# Designing an antibody Fv against small nuclear ribonucleoprotein E

The target is small nuclear ribonucleoprotein E from Agaricomycotina: MSGRKVMVQPINIIFSHLQKHNRVAIWLYDNNDFRIEAYIIGFDEFMNVVLDDAEEVYDCGAKPGKEVPPRRELGRILLKGDNITLIQPVTA

Starting Fv, with heavy (HC) and light (LC) chains each numbered sequentially: VH: QVQLQESGPELVKPGASVKISCKASGYTLSDLILSWVKQSNGKSLEWIGIIFELLSFINYNQKFKGKATLTVDQASSTAYMQLNSLTSEDSAVYYCVRTQLVHFHMDYWGQGTTLTVSS VL: DIVLTQSPSSIYASLGERVTLTCKASQDIENFLNWFQQKPGKSPKTLIYRASKLADGVPSRFSGGGSGQDYSLTISSLEFEDIGIYYCLQYLKLPLTFGGGTRLEIK

This is the structural model for those sequences.
């Protein structure tokens, strides 16, 4: 690796979110416009995940004077692990 | 009520392969999360892997990669475990175990399939 | 891998006696622990999940406790049907791992 700090989530962190039924925020590679919020209901060793009650959330790019688009409901989706930068819990 | 019915006992020769079945009833396969467990000498328990049927995704214990292959047949509501290149160390009782999705835990065990590998 | 150490390896106890089994994890498993009972000649049966929650159909004489790395299973009053081997399982982290078992016999 070119000395870049690795932001890879260990598979057991994904497993923990599934077991605890945490709602998570998922940040995508090369995407500053939105994040996905969902429950993880399946995964594999390559960090491909199946998400339930998934939403696209646009408030991460909010700017003064700009209207934030409403959340877009996605339902159940598959997200390829190579597109994921970061997974973190949504604070209650 | 969920029930797991495994295939009957198997007697096989070294080097062969075997396919153990686990038929689920009481729900659809789309809701099935299934673990496979090996019990050696009536005592040692080892987790082989887990299949998330909804996704056709599988996570293996590293010890069993290459030895075990987990699959499902949605049409028959049946999960399978194939064991390859059998040796006497593979002689054991094999269980399929239902796993709850929310609050993950193993809650129903199949009756077990006895595998005997002998020359 | 998380190692589970069960002690004692065997217990010989009298009917009606209070019996406690222990399971020690090599790291904090956050109460993600199952207890199973395997009666002679039978498949394992789930007794406890989440360290302390009783599975459906399990007699109330069984209880689970502990936290962090140290867990216990208690049988408040031993019965003949409780003969068998008791296993703990951690399910916080993959690979899932079992303890070596505690054999329970009646005097």
């Amino acid at each position: 690796m070119s000395g870049r700090k690795v932001m890879v989530q260990p598979i057991n962190i994904i497993f923990s979110h599934l077991q605890k039924h945490n709602r998570v925020a998922i940040w995508l590679y090369d995407n500053n416009d939105f994040r996905i919020e969902a429950y993880i209901i399946g995964f594999d060793e390559f960090m491909n995940v199946v998400l339930d009650d998934a939403e696209e959330v646009y408030d991460c790019g909010a700017k003064p004077g700009k209207e934030v688009p409403p959340r877009r409901e996605l339902g159940r989706i598959l997200l390829k692990g190579d597109n994921i930068t970061l997974i973190q819990p949504v604070t209650a | 009520q969920v029930q797991l019915q495994e295939s009957g006992p198997e007697l096989v020769k070294p080097g062969a392969s075997v396919k153990i079945s686990c038929k689920a009833s009481g729900y659809t396969l789309s809701d099935l999360i299934l673990s496979w467990v090996k019990q050696s000498n009536g005592k040692s328990l080892e987790w082989i892997g887990i299949i998330f049927e909804l996704l056709s995704f599988i996570n293996y214990n590293q010890k069993f990669k290459g030895k075990a292959t987990l699959t499902v047949d949605q049409a028959s509501s049946t999960a399978y475990m194939q064991l390859n290149s059998l040796t006497s160390e593979d002689s054991a009782v094999y269980y399929c175990v239902r796993t709850q999705l929310v609050h993950f835990h193993m809650d129903y065990w199949g009756q077990g399939t006895t595998l005997t590998v002998s020359s | 891998d998380i190692v589970l150490t069960q002690s004692p390896s065997s217990i010989y106890a009298s009917l009606g006696e209070r019996v406690t089994l222990t399971c020690k994890a090599s790291q904090d498993i956050e109460n993600f622990l199952n207890w199973f009972q395997q009666k002679p000649g039978k498949s394992p049966k789930t007794l406890i999940y989440r360290a302390s929650k009783l599975a459906d159909g399990v007699p109330s004489r069984f209880s689970g406790g502990g936290s962090g790395q140290d867990y216990s299973l208690t049988i408040s009053s031993l019965e003949f049907e409780d003969i068998g081997i008791y296993y703990c399982l951690q399910y916080l982290k993959l690979p899932l791992t079992f303890g070596g078992g505690t054999r329970l016999e009646i005097k």

All structures and outcomes here come from computed predictions rather than measurements.

## Round 1: HC N59R

Relative to the starting design, HC N59R makes the Fv a far poorer predicted binder. HC Asn59, in CDR-H2, hydrogen-bonds to the backbone of target Phe43 and rests against target Phe43 and Asp44. With arginine, no reliable binding arrangement emerges. The longer side chain probably cannot fit where a short amide reaches the backbone.

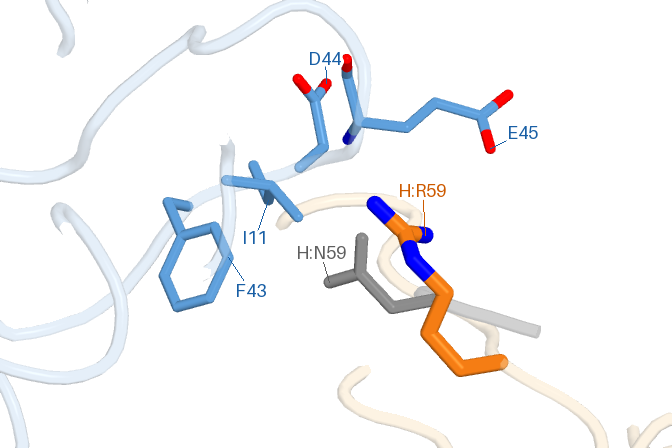
HC N59R, with the old side chain gray, the new one orange, and target Ile11, Phe43, Asp44 and Glu45 blue. The close-ups each come from a single predicted structure, whose polar contacts are dashed; the text follows the consensus of the predictions, so the two can differ.

## Round 2: HC L55I, LC Y91F, LC L94V

As for HC L55I with LC Y91F and L94V, predicted binding ends up far worse. Beforehand, HC Leu55 in CDR-H2 touches target Val50. In CDR-L3, LC Tyr91 and Leu94 make backbone hydrogen bonds to target Gln19 and Asn12 respectively, and that leucine also lies against target Phe15 and Phe43. The variant cannot be placed with confidence, and none of these conservative changes can be blamed individually.

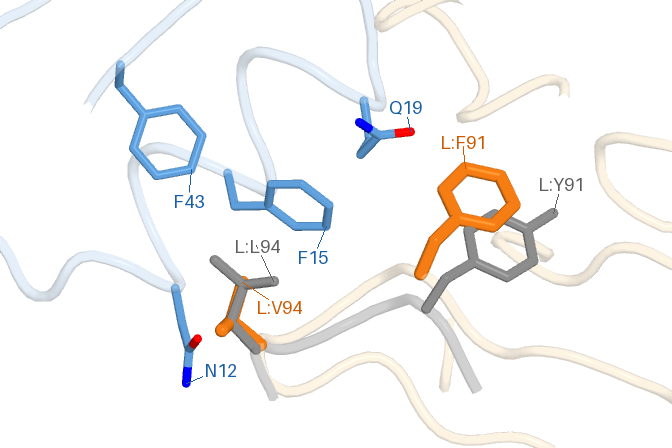
LC L94V and Y91F with target Asn12, Phe15, Gln19 and Phe43.

## Round 3: LC L94T

Under LC L94T, the modelled interface becomes far weaker. Leucine bridges target Phe15, on a helix, and target Phe43, on a strand, whereas the threonine variant has no dependable placement. Threonine is shorter, polar and branched near the backbone, so it probably covers these rings poorly.

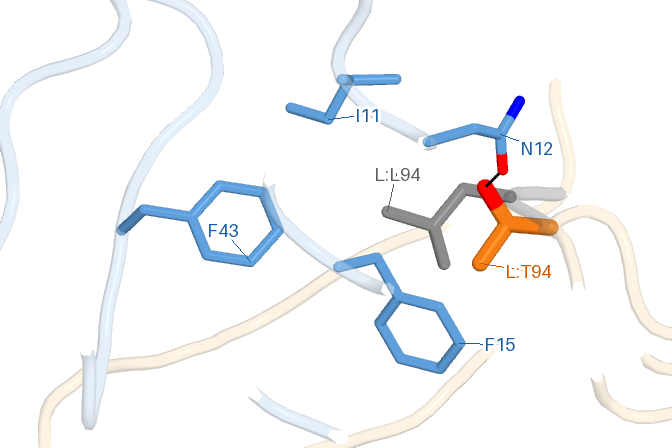
LC L94T with target Ile11, Asn12, Phe15 and Phe43.

## Round 4: HC F52Y, HC L101F, LC L94H

The takeaway for HC F52Y and L101F with LC L94H is that predicted binding deteriorates sharply. HC Phe52 in CDR-H2 and LC Leu94 both contact target Phe43, while HC Leu101 in CDR-H3 grazes target Leu18 and Ile41. Added bulk or polarity may disturb this hydrophobic surface, but the variant yields no trustworthy contacts to check.

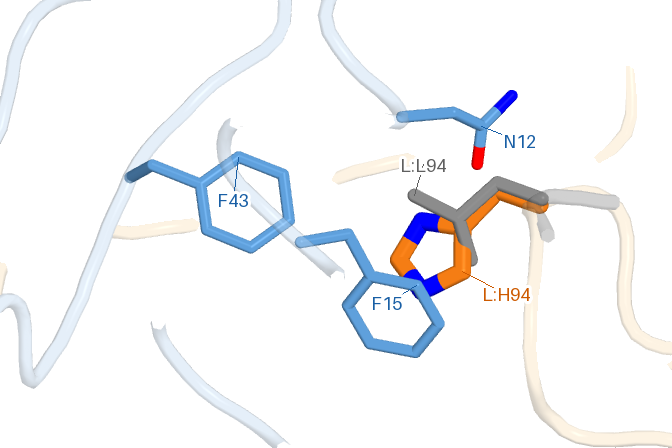
LC L94H, overlaid on the earlier pose, with target Asn12, Phe15 and Phe43.

## Round 5: HC F57Y, HC L101F, HC F104G

The variant with HC F57Y, L101F and F104G is predicted to bind far worse. HC Phe57 in CDR-H2 originally lies against target Phe43, Asp44, Asn48 and Leu78, and HC Phe104 in CDR-H3 against target Phe15 and Gln19. No convincing complex forms afterwards. Glycine removes a contacting ring and may loosen the loop, though the new hydroxyl at HC 57 or the bulk at HC 101 could also contribute.

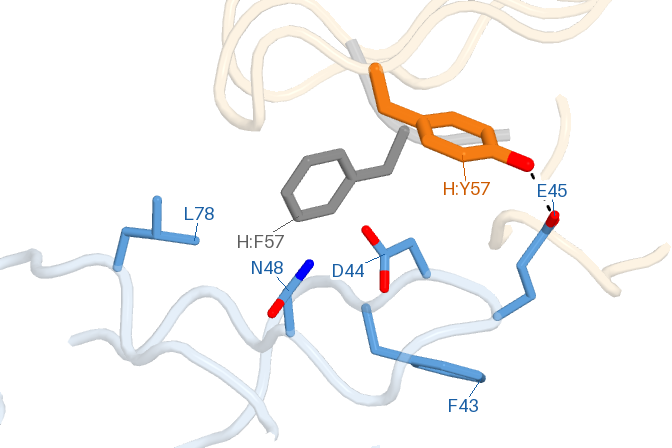
HC F57Y with target Phe43, Asp44, Glu45, Asn48 and Leu78.

## Round 6: HC F57I

Relative to the best design so far, HC F57I gives a roughly equivalent predicted binder. Isoleucine keeps the contacts with target Phe43 and Asp44, trading target Asn48 and Leu78 for Val50. An aromatic ring therefore seems unnecessary here. The starting design stays in place.

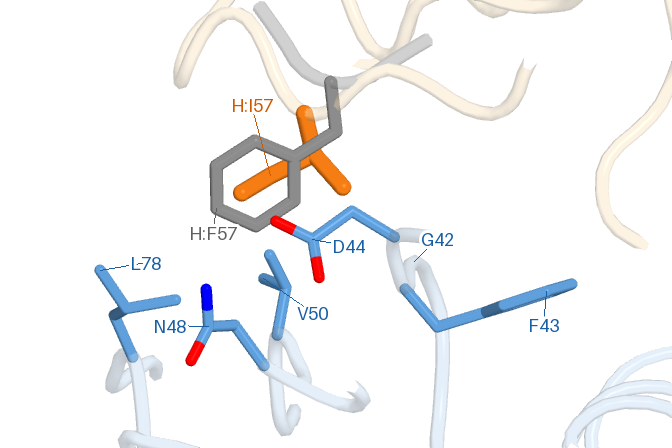
HC F57I with target Phe43, Asp44, Asn48, Val50 and Leu78.

## Round 7: LC L94W

As for LC L94W, the Fv ends up binding far worse in the prediction. Leucine's contacts with target Asn12, Phe15 and Phe43 give way to an uncertain placement. Tryptophan is probably too large for this site, suggesting that hydrophobicity alone is not enough.

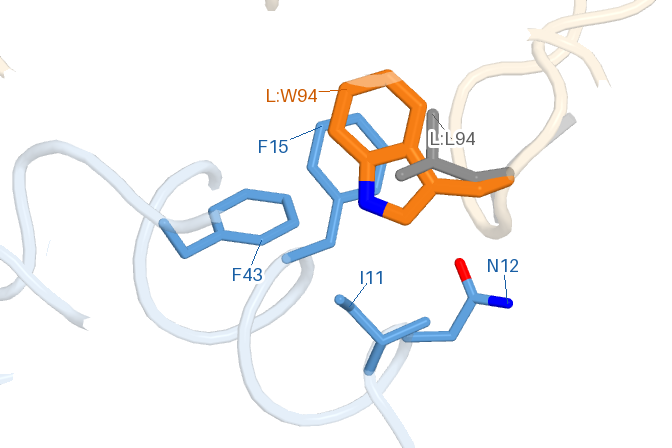
LC L94W, overlaid on the earlier pose, with target Ile11, Asn12, Phe15 and Phe43.

## Round 8: HC F104M, LC L92I, LC L94G

Under HC F104M with LC L92I and L94G, the interface is expected to become much weaker. HC Phe104 and LC Leu94 both cover target Phe15, while LC Leu92 in CDR-L3 only brushes target Phe15 and Gln19. The variant has no reliable docking geometry. Losing both a ring and a leucine side chain plausibly uncovers target Phe15, although the effects cannot be separated.

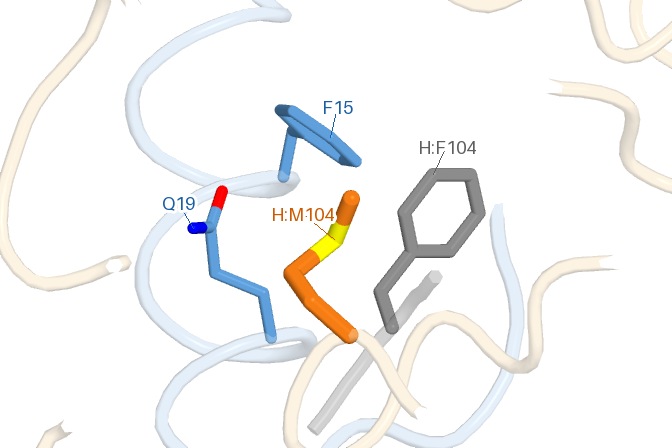
HC F104M with target Phe15 and Gln19.

## Round 9: HC F57L

The HC F57L variant is predicted to bind better, and becomes the best design so far. Leucine retains target Phe43, Asp44 and Asn48, gives up target Leu78, and adds target Val49 and Val50. Its shape seems to follow these strands more closely than a flat ring does. Isoleucine, equal in size, brings no gain, so the position of the branch probably matters.

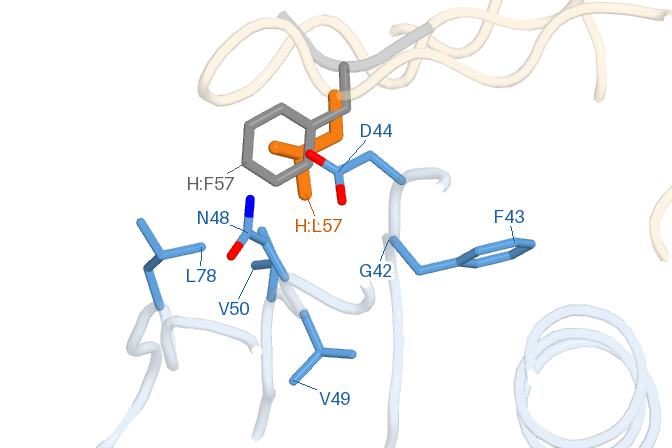
HC F57L with target Phe43, Asp44, Asn48, Val49, Val50 and Leu78.

## Round 10: HC L57E, LC F32N, LC L94F

For HC L57E with LC F32N and L94F, the takeaway is that computed binding deteriorates greatly. The substitutions put a charge on the strand patch under HC Leu57, remove the CDR-L1 ring of LC Phe32 from target Gln19 and Lys20, and enlarge LC Leu94. Each could be costly, and the resulting complex is too uncertain to distinguish them.

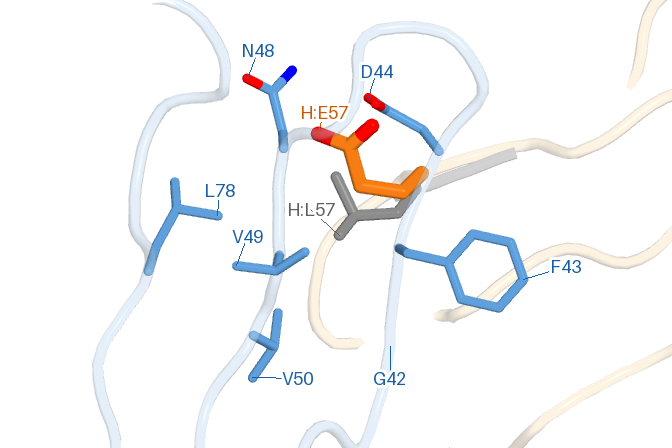
HC L57E, overlaid on the earlier pose, with target Phe43, Asp44, Asn48, Val49 and Val50.

## Round 11: HC L54I, HC L101I, LC L92T

Relative to the best design so far, HC L54I and L101I with LC L92T make an about equally good predicted binder. HC Ile54 in CDR-H2 sits more firmly against target Val50 and Arg76 than leucine does, and LC Thr92 gains a backbone hydrogen bond to target Gln19. Meanwhile, HC Ile101 loses most of leucine's contact with target Ile41. These shifts may cancel, and none of the substitutions is carried forward.

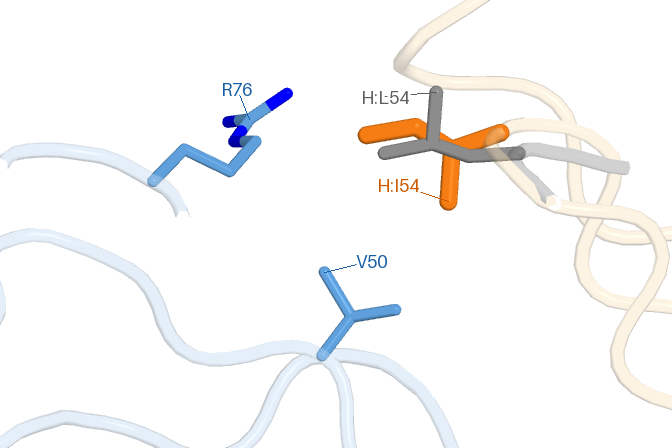
HC L54I with target Val50 and Arg76.

## Round 12: HC S30T, HC L55F, LC Y91D

As for HC S30T and L55F with LC Y91D, predicted binding ends up better, and all three join HC F57L in the best design so far. HC Leu55 by now rests on target Leu78; phenylalanine spans both target Val50 and Leu78, and HC Leu57 also gains contact with the latter.

In CDR-H1, HC Ser30 skims target Arg76, while threonine has no steady contact. LC Asp91 keeps the hydrogen bond to target Gln19, which runs through backbone. Fuller coverage of the hydrophobic strands is a plausible explanation, but no substitution is tested alone.

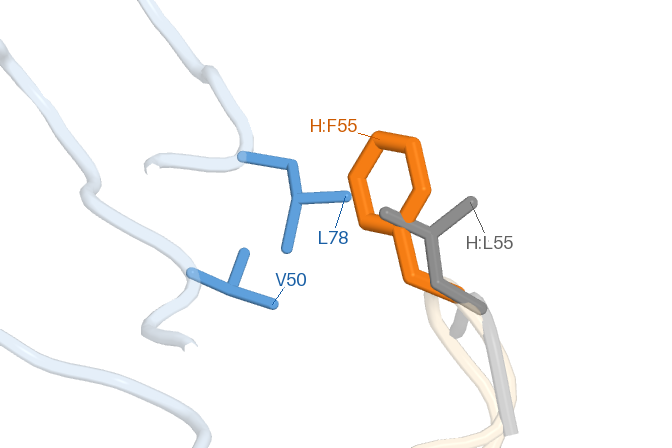
HC L55F with target Val50 and Leu78.

## Round 13: HC N59Q

Under HC N59Q, the predicted interface becomes weaker. HC Asn59 at this stage hydrogen-bonds to the backbone of target Phe43 and Glu45. Glutamine still touches target Phe43 but loses those bonds and the contact with target Asp44. An extra methylene apparently misplaces the amide, consistent with the result for the still longer arginine.

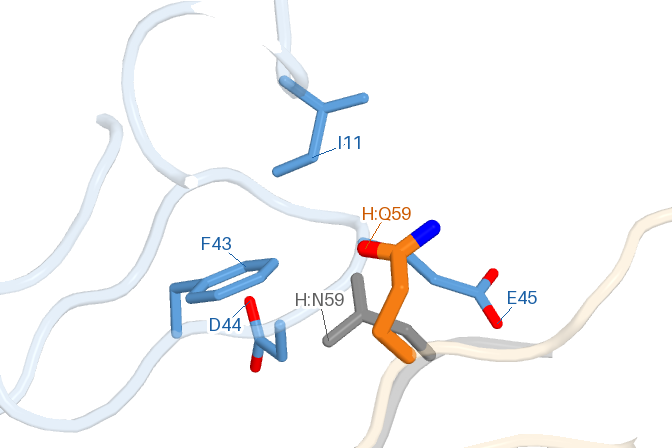
HC N59Q with target Ile11, Phe43, Asp44 and Glu45.

## Round 14: HC F52K, HC L57Q, LC F32V

The takeaway for HC F52K and L57Q with LC F32V is a steep fall in predicted binding. In the best design so far, HC Phe52 covers target Leu18, Ile41, Gly42 and Phe43, beside the strand patch under HC Leu57. The variant finds no credible placement. Burying charged or polar groups there may be unfavorable, as may shrinking LC Phe32 against target Gln19 and Lys20.

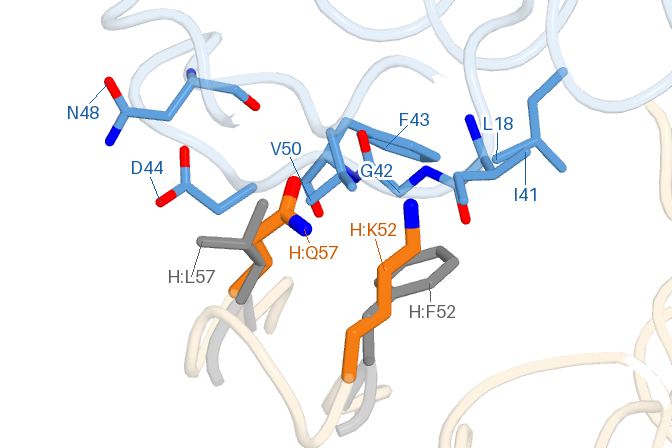
HC L57Q and F52K, overlaid on the earlier pose, with target Leu18, Ile41, Phe43, Asp44 and Val50.

## Round 15: LC E30A

The LC E30A variant is expected to bind far worse. LC Glu30 in CDR-L1 forms a salt bridge with target Lys20. Alanine cannot make that pairing, and the Fv no longer docks reliably. Because this is the only substitution, the charge pair looks important.

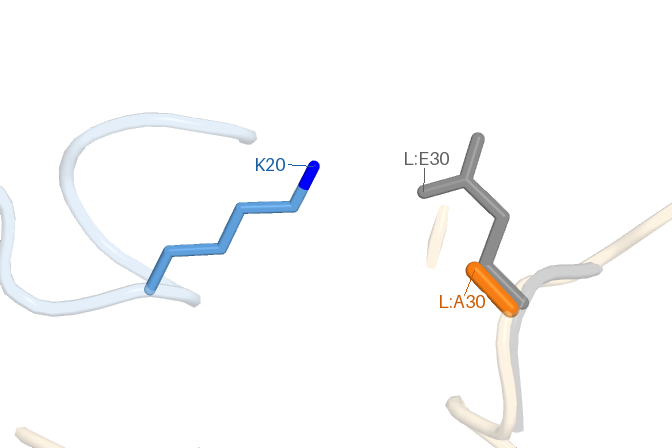
LC E30A, overlaid on the earlier pose, with target Lys20.

## Round 16: HC L101F, LC D91H, LC L96Y

Relative to the best design so far, HC L101F with LC D91H and L96Y makes a much poorer predicted binder. Before the change, HC Leu101 contacts target Ile41, LC Asp91 makes its backbone bond to target Gln19, and LC Leu96 in CDR-L3 meets target Phe15. The larger rings may crowd the interface, but no dependable structure shows which, if any, does so.

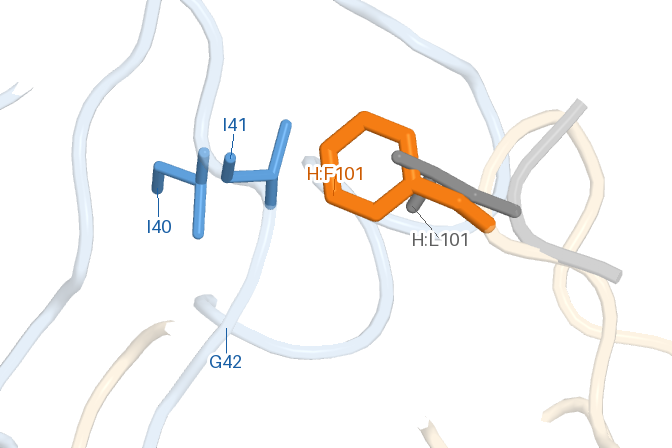
HC L101F, overlaid on the earlier pose, with target Ile40, Ile41 and Gly42.

## Round 17: HC F52E

As for HC F52E, modelled binding ends up far worse. Glutamate touches target Gly42 and Val50 but loses the ring's contacts with target Leu18, Ile41 and Phe43. HC Asn59 also loses its bond to the backbone of target Glu45. A carboxylate seems ill suited to this nonpolar patch, and the ring may help position the rest of CDR-H2.

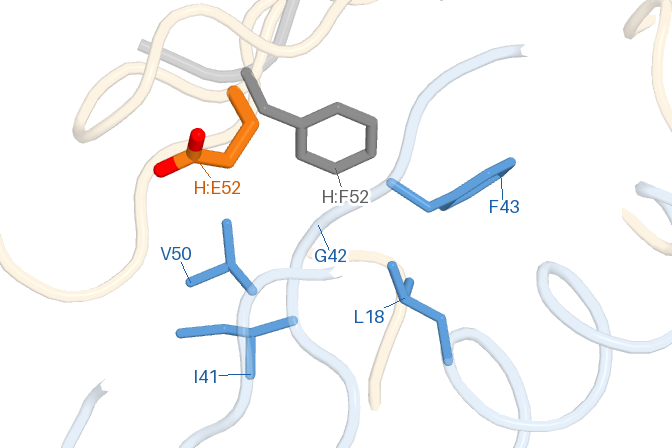
HC F52E with target Leu18, Ile41, Gly42, Phe43 and Val50.

## Round 18: HC L57I, LC F32L, LC R50E

Under HC L57I with LC F32L and R50E, the computed interface becomes far weaker, and the Fv sits differently on the target. HC Ile57 leaves the strands for target Phe15, and LC Leu32 only grazes target His21 instead of covering Gln19 and Lys20.

In CDR-L2, LC Arg50 donates a hydrogen bond to the backbone of target Gln19. Its glutamate replacement pairs with target Arg76 but lies near the like-charged target Asp52. Lost contacts around target Gln19 may allow the shift, though no single cause is isolated.

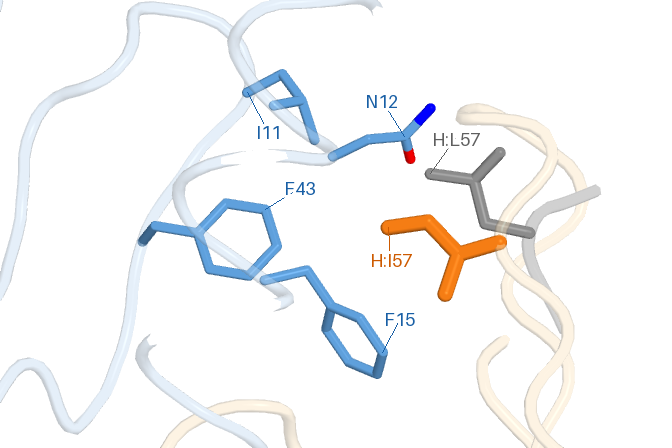
HC L57I, with the old binder overlaid on the new pose, beside target Ile11, Asn12, Phe15 and Phe43.

## The best design

The best design overall comes from round 12 and carries HC S30T, L55F and F57L with LC Y91D. It is predicted to bind far better than the start, with moderate confidence in its modelled interface.

Final sequence: VH: QVQLQESGPELVKPGASVKISCKASGYTLTDLILSWVKQSNGKSLEWIGIIFELFSLINYNQKFKGKATLTVDQASSTAYMQLNSLTSEDSAVYYCVRTQLVHFHMDYWGQGTTLTVSS VL: DIVLTQSPSSIYASLGERVTLTCKASQDIENFLNWFQQKPGKSPKTLIYRASKLADGVPSRFSGGGSGQDYSLTISSLEFEDIGIYYCLQDLKLPLTFGGGTRLEIK

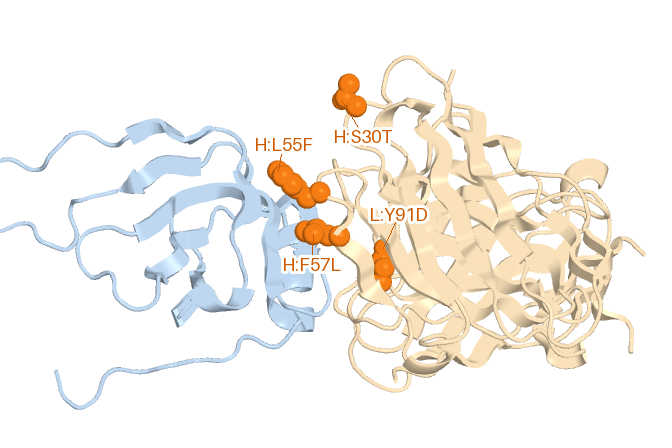
The final complex, with the target pale blue, the binder pale orange and the side chains that differ from the start as orange spheres.

## What this target wants from a binder

On the target's strands, the predictions favor a hydrophobic CDR-H2: HC Phe52 over target Ile41 to Phe43, HC Leu57 around target Phe43 and Asn48 to Val50, and, less certainly, HC Phe55 across target Val50 and Leu78. Beside these, HC 59 does best with the short amide of asparagine, which bonds to the target backbone.

On the helix side, they favor LC Leu94 between target Phe15 and Phe43, and an acidic LC 30 facing target Lys20. HC Phe104, LC Leu96 and LC Phe32 add cover around target Phe15, Gln19 and Lys20, and LC Arg50 and Asp91 hydrogen-bond to target Gln19, although these positions are changed only in combinations. The salt bridge from framework HC Lys65 to target Glu45 is untested.

The predictions argue against lengthening HC 59, placing a charge at HC 52, removing the acid at LC 30, or making LC 94 smaller, more polar or bulkier. Every combination containing HC L101F also fares poorly, while modest changes at HC 54, HC 101 and LC 92 are tolerated together. Overall, they favor closely fitted hydrophobic side chains on the strands, with the surrounding hydrogen bonds and charge pairs preserved.